The target is a Prevotellaceae nucleotidyltransferase substrate binding protein of the HI0074 family: MTNDSVEPRWHQRLATFRKALARLGEVVELHRTRPLTALEKDGMVQRFEYTQELAWKVLKNYLEYQGEIRLGGSRDTIRQAFAMGIIANTDPWFDMLESRNETSHVYDEDTEEDVIDKIMVTFYPILCELQQSLTDLENKD

The starting binder is a nanobody, numbered sequentially along its chain: QVQLQESGGGLVQAGGSLRLSCAASGNERYNRVIGWYRQAPGKEREFVAAISSEGNTNYADSVKGRFTISRDNAKNTVYLQMNSLKPEDTAVYYCASSSQKYWGQGTQVTVSS

A model of the two together, with the target as the first chain:
Amino acid sequence: MTNDSVEPRWHQRLATFRKALARLGEVVELHRTRPLTALEKDGMVQRFEYTQELAWKVLKNYLEYQGEIRLGGSRDTIRQAFAMGIIANTDPWFDMLESRNETSHVYDEDTEEDVIDKIMVTFYPILCELQQSLTDLENKD
Amino acid sequence: QVQLQESGGGLVQAGGSLRLSCAASGNERYNRVIGWYRQAPGKEREFVAAISSEGNTNYADSVKGRFTISRDNAKNTVYLQMNSLKPEDTAVYYCASSSQKYWGQGTQVTVSS
């Protein structure tokens, strides 16, 4: 049975990514209305980490669907996504990987607030752009 | 620690333009992200735009395409260029530091029809 009734894995992953991004967006909007509590800051960082992981996975699933077989890790996936025009700039994506490492190793208030600032201005917007780019690709698929 | 001073507000006719400035001083940590917010009489304060020291920007949907945020890191000043102004843009405009810890005193923008 070789028809289109079976949903590609990257479509399924994109659906999961959308849900995670929406949950992150809830805290982003809350932050725009008032300062976050300490618990809410922790929650934003946790939602960001999950959303970012799904972004990497959906990119990887899409590239595999397109026949890319030399995916050595997150940095290779980002480079290939840029080369294919899926993302516009690698620098903020590399910075996002670095910020994830910072939050998973040592936790202090200054480090958390730096990551939150980057989420608000840089990371959440580029994740939204990725969602839109992949949605456009899904509709043309 | 951080001081923020807005300027550039005023009265302008609908369709006109204004440029707001936010001069920031103090602890560089809190100047990495500067945001603009606005509050109309009887309404809650709302986000308008923000810019990082690296130049990344984010805008509220209501102002996309009409407002442009920029910064001059040498002068430690953030600008909000407001074009195609509408009466609905009438508000007191505030700049705020990272995490909204420090706020300016605000500058009034009034758009007449």

None of these binders has been made or tested; all structures and binding effects are predictions.

## S98Q with S99T

The first variant carries S98→Q and S99→T in CDR3. The starting binder has no reliable pose, so neither serine has known contacts. What is the consequence for binding?

Prediction: Decline. The variant also lacks a reliable pose, leaving no contacts to explain why. The starting design remains the parent sequence.

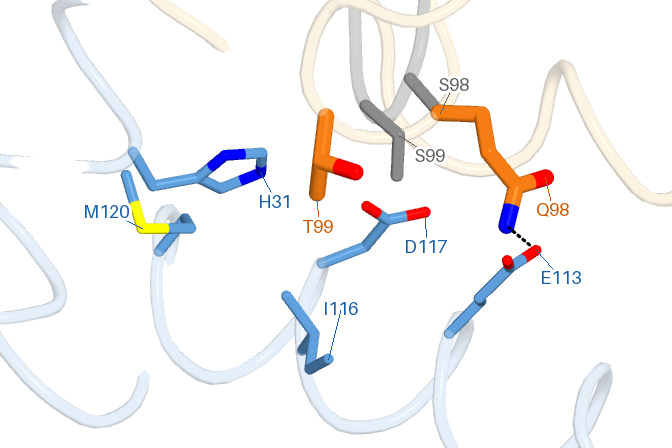
S98→Q and S99→T near target H31, E113 and D117, with old side chains gray, new ones orange and target residues blue. Throughout, dashed lines are the polar contacts of just the one model drawn; the discussion ignores those that don't recur across predictions.

## A50I with K101R

A50→I lies in CDR2 and K101→R in CDR3, again with no known contacts. What's the binding outcome?

Prediction: An improvement. A credible pose emerges, with I50 resting against target V121 and R101 grazing target E109. Added hydrophobic contact may help, though this variant cannot separate the mutations. Both enter the parent sequence.

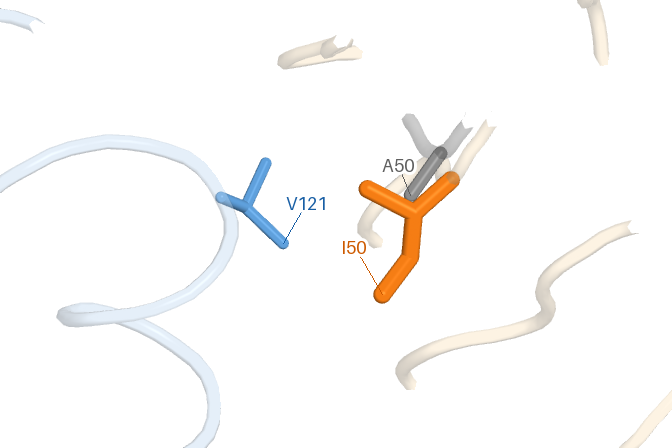
A50→I beside target V121.

## V33R with N58T

V33→R replaces a CDR1 valine lying against target D117 and V121. N58→T replaces a CDR2 asparagine brushing target R32, M120, V121 and P125. Is the pair favourable or unfavourable?

Prediction: Strongly unfavourable. The pose becomes uncertain, and either mutation could be responsible.

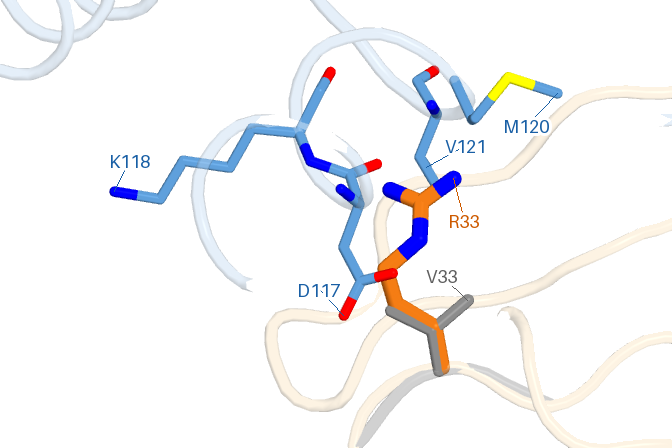
V33→R, laid onto the earlier design's pose, near target D117, K118, M120 and V121.

## S52R with R101K

Binder S52, in CDR2, lightly touches target V121, while binder R101 grazes target E109. If we swap in S52→R and R101→K, does the binder hold on any differently?

Prediction: Yes, it loses much of its hold. No dependable pose remains. Arginine might be repelled by nearby target K118, but the change at 101 confounds that reading.

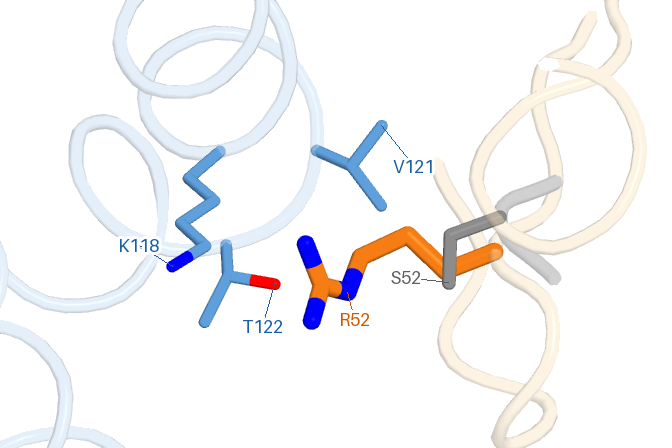
S52→R near target K118, V121 and T122.

## R29N with Q100K

In CDR1, R29 forms salt bridges with target D110 and D114 and hydrogen-bonds to the D110 backbone. In CDR3, Q100 hydrogen-bonds to target H31 and its backbone, and nestles against H31 and P35. In which direction do R29→N and Q100→K push binding?

Prediction: Sharply downward. The model no longer places the binder confidently. Two polar anchors change at once, so their shares of the loss are unknown.

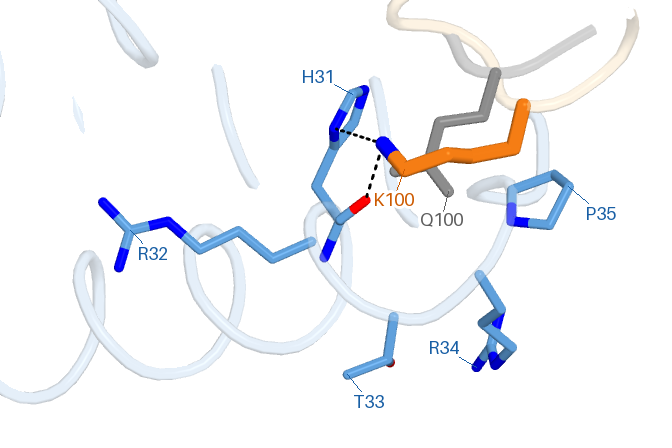
Q100→K near target H31, R32, R34 and P35.

## R29Y

R29→Y alone replaces the arginine bridging target D110 and D114. Where does this variant stand relative to the parent sequence?

Prediction: Behind it. The pose is unreliable, plausibly because neutral tyrosine cannot form salt bridges with those aspartates.

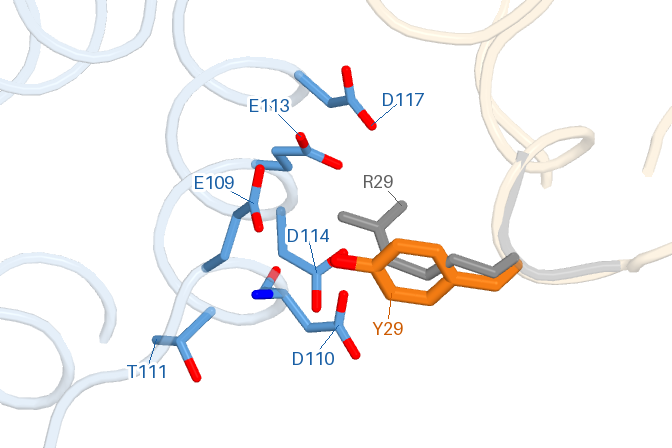
R29→Y, laid onto the earlier design's pose, near target D110, E113 and D114.

## S98T

S98→T adds a methyl group to a binder serine that just reaches target D117. What verdict describes the effect on binding?

Prediction: Decline. No trustworthy pose results. Branching close to the backbone may suit this loop poorly, but the faint original contact explains little.

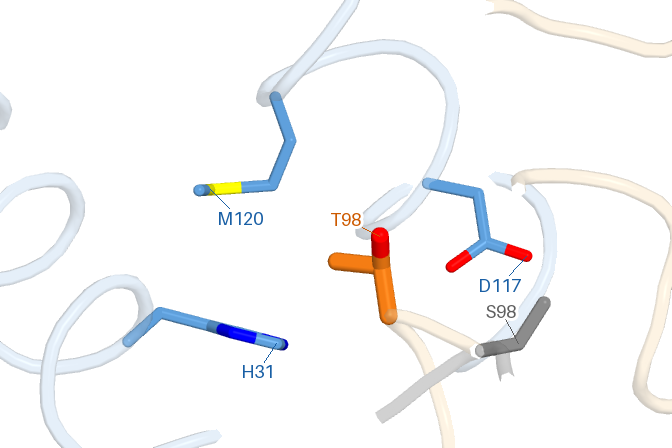
S98→T near target H31, D117 and M120.

## Q100V

Q100→V replaces the binder glutamine that meets target H31 and P35. What happens to binding?

Prediction: A large reduction. The binder's placement becomes doubtful. Valine is shorter and its side chain cannot hydrogen-bond, so the grip on H31 is probably lost.

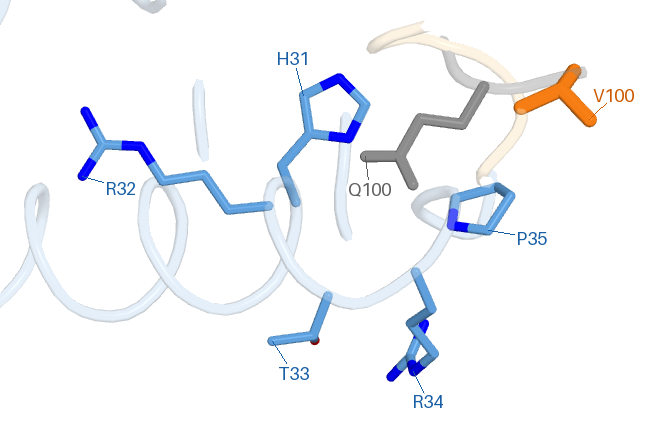
Q100→V near target H31 and P35.

## S98D

S98→D puts a carboxylate where the binder's serine skims target D117. Does this favour binding or disfavour it?

Prediction: It strongly disfavours it. There is no convincing pose, and repulsion from target E113 and D117 is a likely cause.

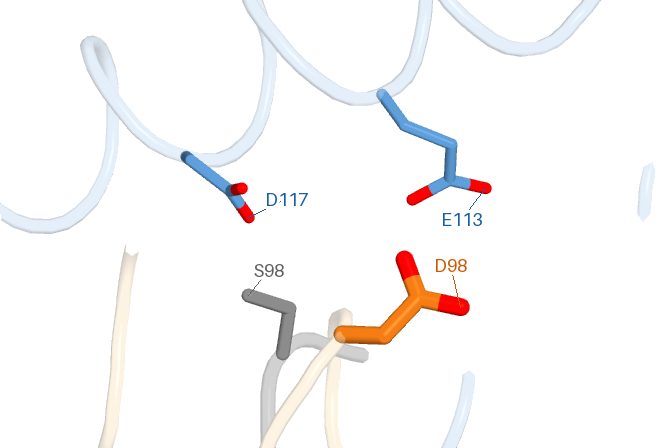
S98→D near target E113 and D117.

## S52D

S52→D brings the same side chain to CDR2, where serine makes glancing contact with target V121. Does the binder's hold change?

Prediction: Yes, it holds on better. D52 sits more fully against V121. No salt bridge appears, so the contacts do not show whether its charge matters. D52 joins the parent sequence.

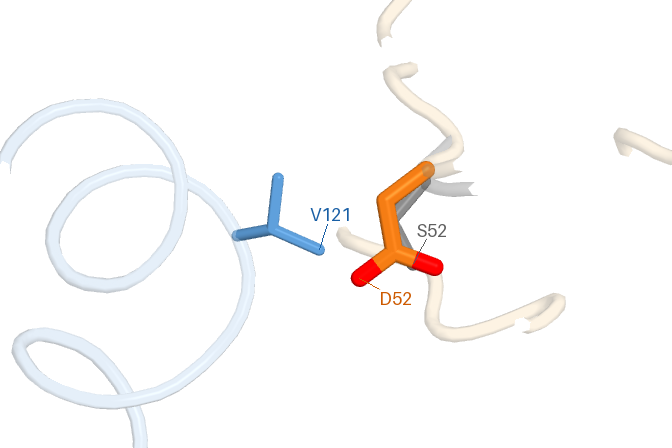
S52→D beside target V121.

## R29K

R29→K exchanges one basic residue for another at the binder's link to target D110 and D114. Which way does binding move?

Prediction: Nowhere; it stays about level. K29 keeps only the salt bridge to D110. Given the tyrosine result, positive charge seems to be what counts here. The parent sequence keeps R29.

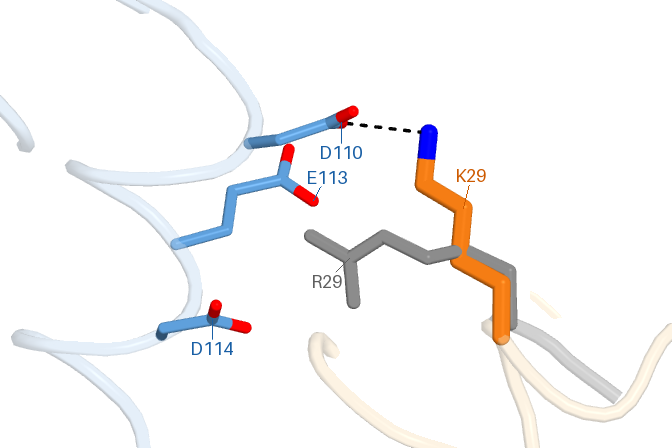
R29→K near target D110, E113 and D114.

## S98K

In the current parent sequence, S98 hydrogen-bonds to target D117 and, through its backbone, to target H31. Where does S98→K stand against that parent?

Prediction: Far ahead. K98 forms a salt bridge with target D114, hydrogen-bonds to the D110 backbone and lies along D110 and E113. A long, positive side chain apparently suits this acidic patch, which fits the poorer results with threonine and aspartate.

Other contacts shift too. Binder Y30 gains a hydrogen bond to target D110, and framework F47 gains a backbone-to-backbone one with target R32. The binder's own R32 loses its salt bridge to D114, and Q100 loses contact with target R34. K98 is carried forward.

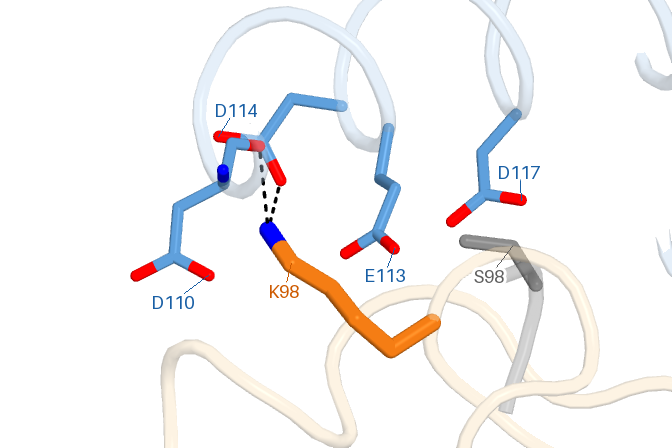
S98→K, with the old binder laid onto the new pose, near target D110, E113, D114 and D117.

## V33F

V33→F enlarges a binder residue that now leans on target D117. What is the binding consequence?

Prediction: Negligible. F33 reaches target K118 and V121 as well as D117, and binder R32 regains its bridge to D114. The ring seems to fit, but more contact brings no clear gain, so V33 stays.

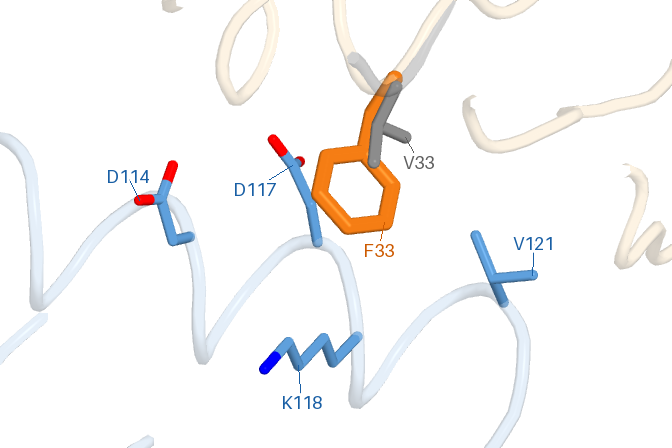
V33→F near target D114, D117, K118 and V121.

## I50A

I50→A restores the original alanine where the binder's isoleucine presses on target V121. What's the outcome for binding?

Prediction: A large reduction. A50 hardly reaches V121, and binder R32's renewed bridge to D114 does not compensate. This isolates position 50 and suggests that its hydrophobic bulk matters.

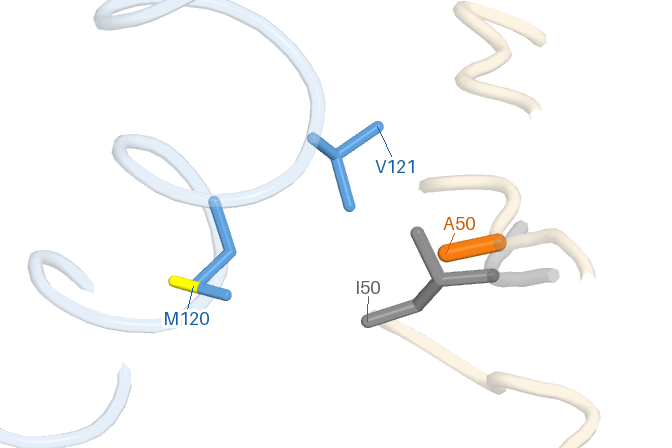
I50→A near target M120 and V121.

## Y30R with D52Y

Y30→R replaces the CDR1 tyrosine hydrogen-bonded to target D110, and D52→Y replaces the binder aspartate against target V121. Is this combination favourable or unfavourable?

Prediction: Very unfavourable. The pose is no longer dependable. Losing tyrosine's contacts or crowding V121 could each contribute.

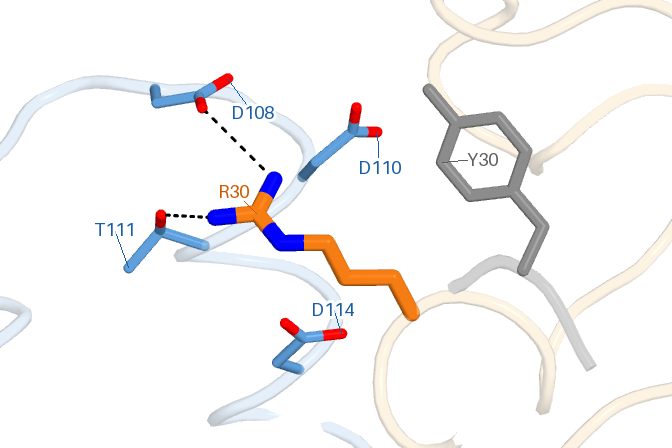
Y30→R near target D108, D110 and D114.

## What the target wants

The best design carries A50→I, S52→D, S98→K and K101→R, and is predicted to bind far better than the start, with a confident interface: QVQLQESGGGLVQAGGSLRLSCAASGNERYNRVIGWYRQAPGKEREFVAIIDSEGNTNYADSVKGRFTISRDNAKNTVYLQMNSLKPEDTAVYYCASKSQRYWGQGTQVTVSS

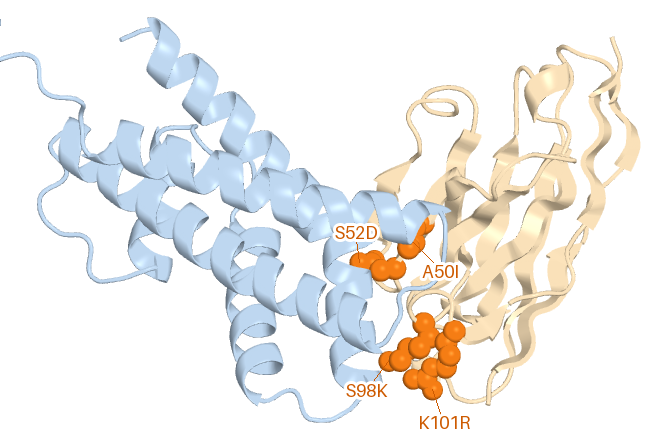
The final complex, with the target pale blue, the binder pale orange and side chains that differ from the start as orange spheres.

The predictions favor positive charge facing target D110, E113 and D114. The binder supplies it through lysine at 98, arginine or lysine at 29, and R101, whose contribution is never isolated. Nearby, binder Y30 and S99 add hydrogen bonds.

At target V121, they favor hydrophobic bulk from binder I50, flanked by D52 and N58. At target H31, they favor the hydrogen-bonding glutamine at binder position 100. Position 33 accepts valine or phenylalanine.

The modelled results argue against aspartate or threonine at binder position 98, tyrosine at 29, valine at 100 and alanine at 50. Large residues at 52 and arginine at 30 or 33 are also suspect, although they appear only alongside other mutations.